Side-chain changes in a minibinder against TsaE

Our target is the bacterial tRNA threonylcarbamoyladenosine biosynthesis protein TsaE.

Target sequence: MRSVQLHLSSRCPEDTLAIARALGSCLAGGDLVALTGDLGAGKTLFCKGIGESLGISPGNITSPSFTIATRHEARLPLTHVDVYRLESVVEALEIGLDEMFAGEGVCVVEWAEKVTELLPTDCVRVTFTISDEDERAISVSAPDQPRFHGFLSRSQRFQPGG

Starting minibinder sequence: MSSEDREELKKLFEEAKRSKNFEELERAMRRIIRKLLERGYPSNAKTAERVLEFFRRLEEQGRFNEDGLTVSLLDSLFEYLIKKG

The predicted pose of the binder on its target:
């Protein structure tokens, strides 16, 4: 499968939100966004930005670490998943996470590396690396499809050297 | 789970990991499920059935055994069962 890789720099929370909104505007039903990064790296903030692009108030989006998953009704429904508490991919299967991932809305998964086996091959992958107190390196891998070309142009100002 | 049950289960899992297609995997996993029921581990059998259902969905999507998924999931399942059994 062909993918497009972007390496983006975020200097503050608003940059992270802007990147997330840009990606969210390109998402379609059935898309999954897999978020990987350390605690405090910006995964939930990124989900708020995606949610905002779908018409969901950012204040309504909090990490569902206790409940594992929360569904938000919107033009494209958003299923927000946090697998931090899961100890194995088998546990994820027992609670039906594979069915949630195959839903018709948008799915955003925090700590996605813990359930790699369940992720669609063509999902969008976003990796956060903390480079300074307020700075993040955000790597985005998306399928090489026309709907993601707008994300490339809208995120240009976040590319290093740009 | 007893040492004897773990050893028998391990052998069945090693056979399952050698499956060349979904039909072979399904037969191997049904042997695992039957063994778990026979030895008194019905909760573990349910879990194994759930994993088999996931493999079936992968087969229906043309994604069976993509990038070593079968071996990875079987290893995860075995580790899960011996902890929970």

Every structure here is computed, and every effect comes from comparing predicted interfaces rather than from measurement.

We begin with R57T+K84N, and the resulting binder is predicted to be about as tight as the starting design. Binder Arg57, on helix 3, forms a salt bridge with target Asp98, which the short, neutral threonine gives up. Binder position 84 has no steady contact either way. Elsewhere, binder Tyr80 loses target Glu94, while binder Lys83 pairs with target Glu87. These changes may offset one another, and the starting design remains the current lead.

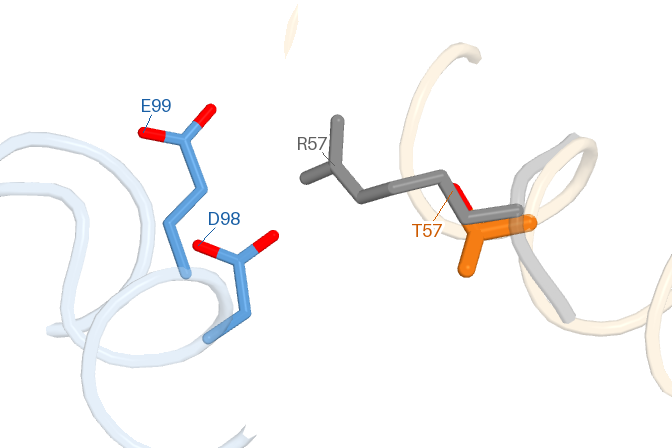
R57T near target Asp98 and Glu99, with the old side chain in gray, the new one in orange and target residues in blue. Here and below, any dashes link polar atoms that lie close in one sampled model; the description keeps to bonds found in a majority of the models.

The R50K+R57A+L73K mutant falls far short of the current lead in predicted binding. In the lead, binder Arg50 lies against target Leu93 and hydrogen-bonds to its backbone, binder Arg57 pairs with target Asp98, and binder Leu73 rests on target Val89 and Glu117. The mutant cannot be placed reliably, so we have no new contacts to inspect. Burying a charge at position 73 could be costly, but we cannot separate the three substitutions.

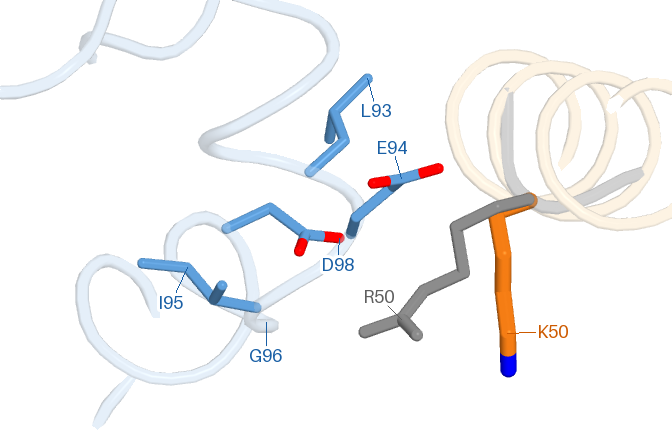
R50K, with the mutant laid onto the earlier design's pose, near target Leu93, Glu94 and Asp98.

What T47N+L69R+L77I produces is weaker predicted binding. Binder Thr47 touches and hydrogen-bonds to target Glu94, whereas asparagine lies against target Val90, and binder Tyr80 also stops packing against that glutamate. On helix 4, binder Arg69 trades leucine's packing against target Glu117 for hydrogen bonds to the backbone of target Glu117 and Leu119. Binder Ile77 keeps the contact with target Val90. The loosened hold on target Glu94 may outweigh the gains.

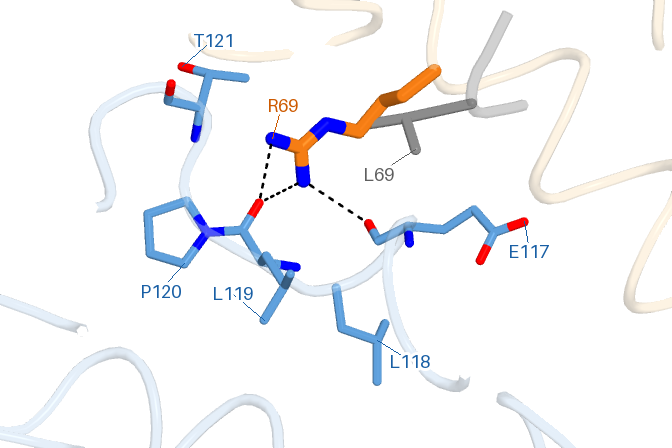
L69R beside the target stretch from Glu117 to Thr121.

Predicted affinity following R57M+L69I turns out essentially unchanged. Binder Ile69 leans on target Glu117 as leucine does, and binder Ser72 adds packing there. Methionine drops the salt bridge to target Asp98, again without an evident penalty, which suggests that binder Arg57 is dispensable.

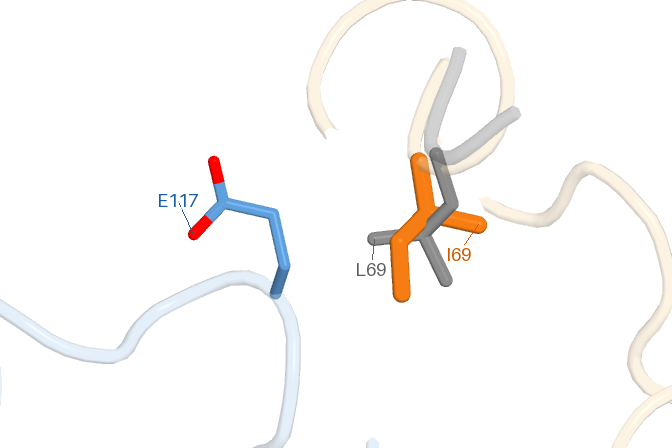
L69I beside target Glu117.

The L69N+L77K change seems to hurt badly in the prediction. In the current lead, these two binder leucines rest against target Glu117 and Val90, respectively. With polar side chains replacing both, no trustworthy arrangement of the complex emerges. A charged lysine facing a valine is a plausible cause, although the asparagine may contribute.

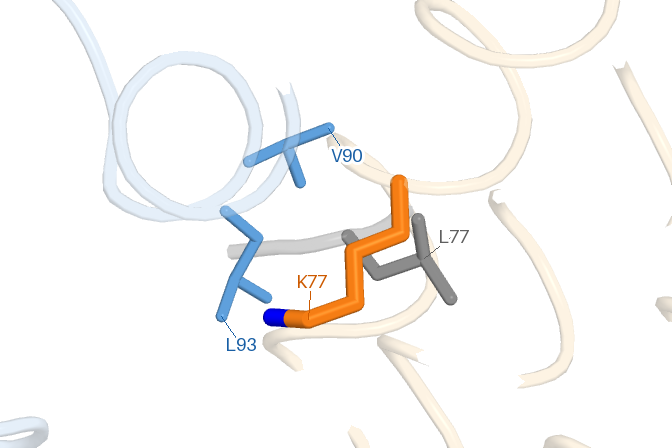
L77K with target Val90 and Leu93.

The computed comparison places F54Y+S76A above the current lead. Binder Phe54, on helix 3, sits against target Leu93, Asp98 and Leu118. Tyrosine preserves that ring packing and adds a hydrogen bond to the backbone of target Glu117. Binder position 76 only grazes the target around Val89 and Val90, as serine or alanine, and binder Ser72 and Tyr80 gain packing against target Glu117 and Ser88, respectively. The added hydroxyl is an attractive explanation, though it is not tested alone. We carry both substitutions forward.

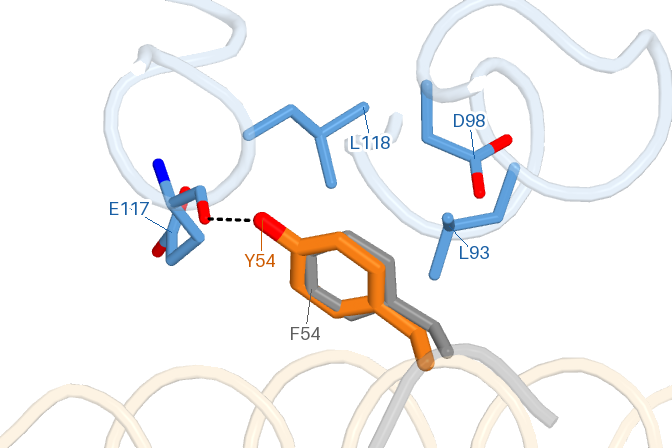
F54Y among target Leu93, Asp98, Glu117 and Leu118.

Now we evaluate R57M+R63T+L73V, and the result is a far looser predicted binder than the current lead. In that lead, the binder's loop residue Arg63 hydrogen-bonds to target Thr121 and the backbone of target Leu119, and threonine does neither. Binder Leu73 touches target Leu93, while the smaller valine meets target Glu117 instead. Methionine again loses the bridge to target Asp98, but R57M was tolerated earlier, so suspicion falls on the other two substitutions.

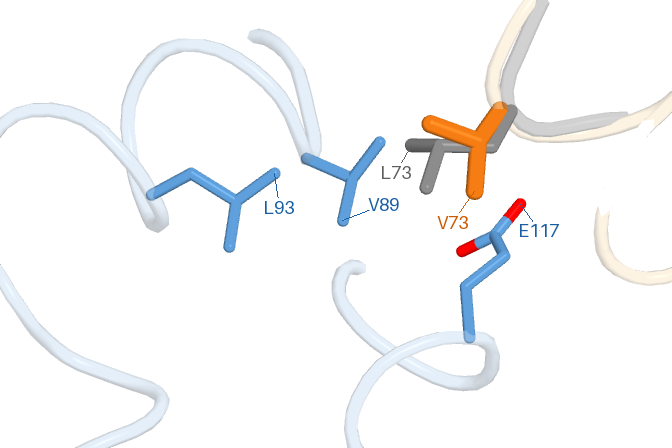
L73V with target Val89, Leu93 and Glu117.

The modelled binding of L69K+L77V parallels that of the current lead. Binder Val77 still reaches target Val90. Where binder Leu69 only brushes target Glu117, lysine packs against it and hydrogen-bonds to the backbone of target Leu119, but it also approaches the like charge of target Arg125. Meanwhile, binder Tyr54 and Arg63 lose their hydrogen bonds to the target. Gains and losses appear to cancel, and we keep neither substitution.

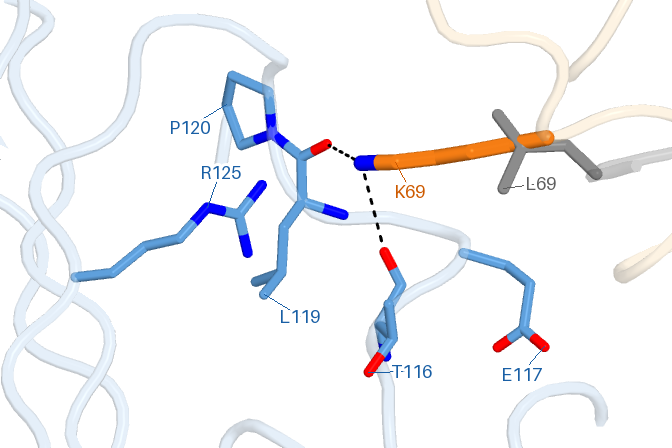
L69K near target Glu117, Leu119 and Arg125.

What E53R+L69I+S72R produces is tighter predicted binding. Binder Ser72 already hydrogen-bonds to target Glu117, and arginine makes that a salt bridge. Binder Ile69 settles against the same glutamate, which leucine only skims, and binder Leu73 regains target Val89. Binder position 53 has no steady contact before or after, though swapping a negative charge for a positive one may suit this acidic surface. The better fit around target Glu117 probably matters, but the credit belongs to the set, and all three enter the current lead.

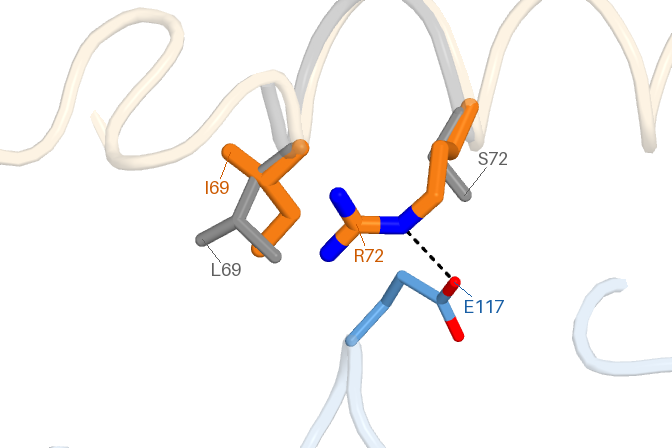
S72R and L69I beside target Glu117.

Predicted affinity following Y54N+R57I+E66Q turns out much lower. Binder Asn54 hardly reaches the surface that tyrosine covers, and the hydrogen bond to the backbone of target Glu117 disappears. Binder Ile57 loses the bridge to target Asp98, and binder Gln66 loses a faint contact with target Thr121. Binder Arg50 also gives up packing against target Leu93 and its own bridge to target Asp98, although binder Arg53 picks up that aspartate. Since position 57 has tolerated other replacements, the missing ring is the likeliest cause.

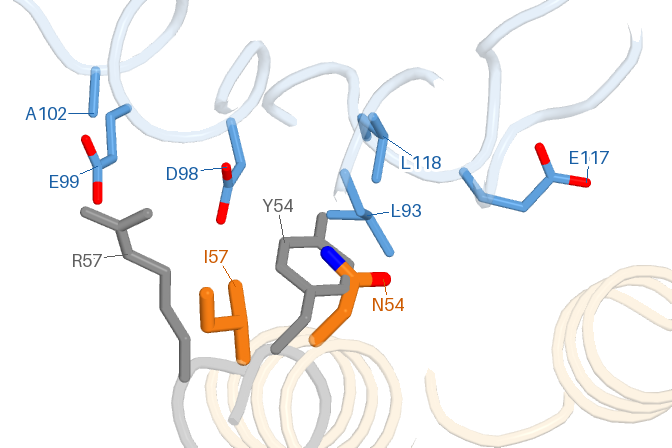
Y54N and R57I near target Leu93, Asp98, Glu117 and Leu118.

The R57V+I82V+K84N change seems to do next to nothing to predicted binding. Binder Arg57 and Lys84 form salt bridges with target Asp98 and Glu94, respectively, and both are lost, while binder position 82 has no lasting contact either way. Such bridges may add little because water competes well for exposed charges. The current lead stands.

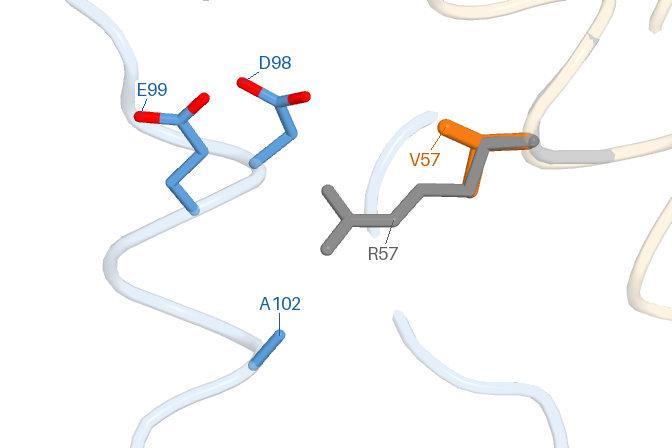
R57V near target Asp98, Glu99 and Ala102.

The calculation places R50V+R57L+K83E level with the current lead. Binder Val50 still touches target Leu93, but lacks arginine's hydrogen bond to that backbone and its bridge to target Asp98. Binder Leu57 merely grazes the aspartate, and binder position 83 has no steady partner before or after. Losing both arginine bridges is thus tolerated, and packing may be what counts at position 50. We keep the lead as it is.

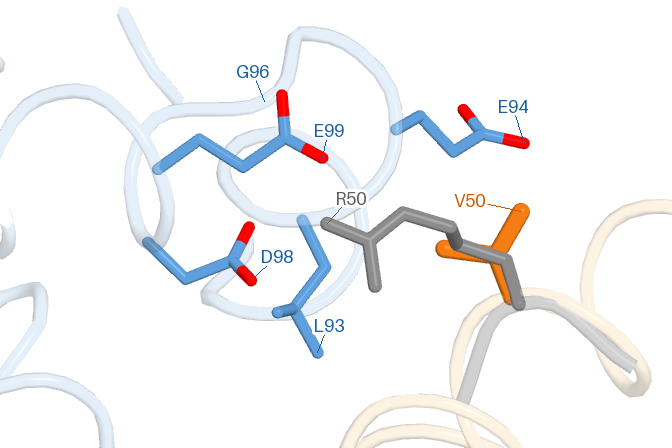
R50V near target Leu93, Glu94 and Asp98.

With T47F+R50F, the resulting binder is expected to be looser than the current lead. Both rings find contacts, binder Phe47 with target Val90 and Glu94, and binder Phe50 with target Leu93 and Glu94. But the polar contacts of binder Arg50 vanish, and target Glu94 loses its hydrogen bonds from binder Thr47 and Tyr80 and its bridge to binder Lys84. Since valine was tolerated at position 50, the likely trouble is crowding a carboxylate with bulky, nonpolar rings while removing its partners.

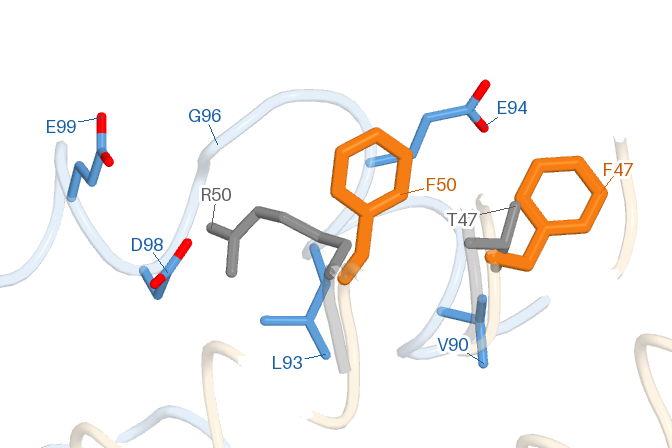
R50F and T47F near target Val90, Leu93, Glu94 and Asp98.

The L9I+K35E mutant roughly matches the current lead in predicted binding. These positions lie on binder helices 1 and 2, and neither engages the target before or after, which fits the neutral result. Neither substitution is kept.

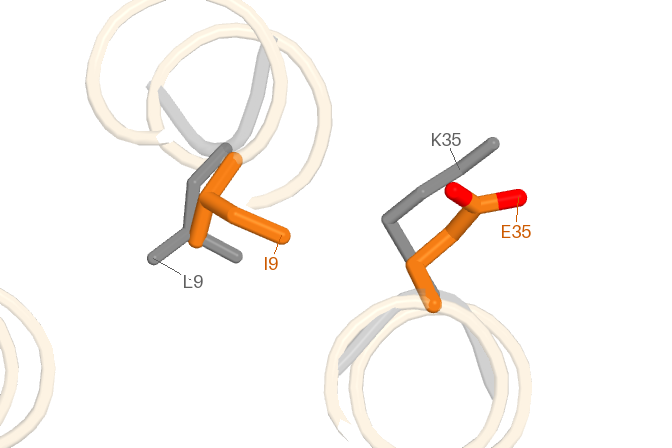
L9I and K35E, with no target residue close enough to be drawn.

The prediction puts K20R+L25A on a par with the current lead. Binder position 20 is in a loop and position 25 is on helix 2. Neither the old nor the new side chains hold a contact with the target, and the lead is unchanged.

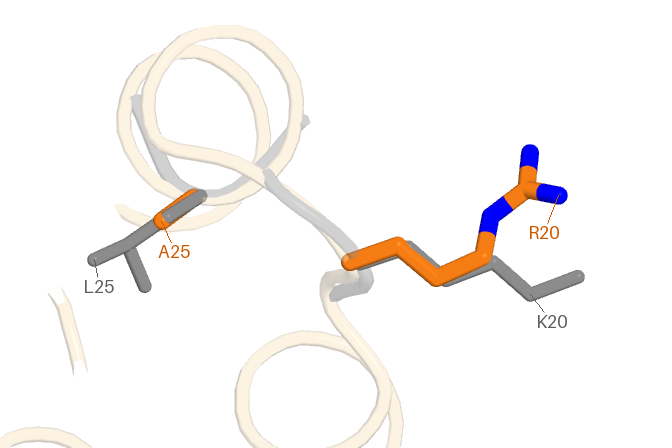
K20R and L25A, with no target residue close enough to be drawn.

The best design overall therefore carries E53R+F54Y+L69I+S72R+S76A. Its interface is modelled with confidence, and it is predicted to bind far better than the starting design.

Final sequence: MSSEDREELKKLFEEAKRSKNFEELERAMRRIIRKLLERGYPSNAKTAERVLRYFRRLEEQGRFNEDGITVRLLDALFEYLIKKG

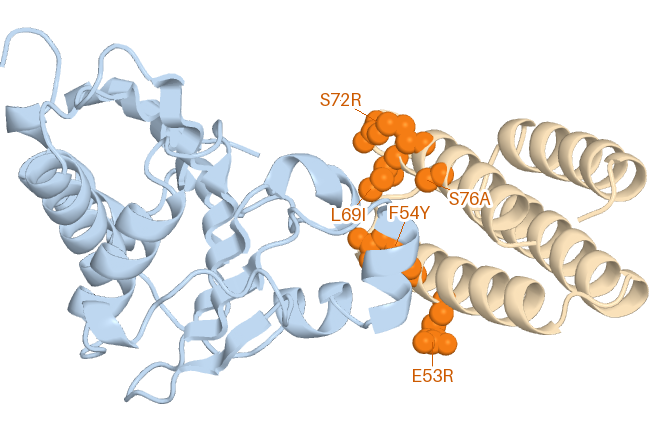
The whole final complex, with the target in pale blue, the binder in pale orange and side chains that differ from the start as orange spheres.

So what does this target want? The predictions favor nonpolar packing from binder helices 3 and 4 over target Val89, Val90, Leu93 and Leu118. On the binder, that means a ring at position 54, preferably tyrosine with its backbone hydrogen bond, leucine at 73, an aliphatic side chain at 77, and Tyr80, which is never varied here. They also favor partners for the target's glutamates: binder Ile69 and Arg72 at target Glu117, and binder Thr47 and Tyr80 at target Glu94. Binder Arg63 appears worth keeping for its hydrogen bonds to target Leu119 and Thr121.

The salt bridges from binder positions 50, 57 and 84 look negotiable. What the predictions disfavor is lysine at 73 or 77, a small polar residue at 54, shortening 63 and 73 together, and phenylalanines crowding target Glu94. Because every mutant combines substitutions, each of these preferences remains an inference.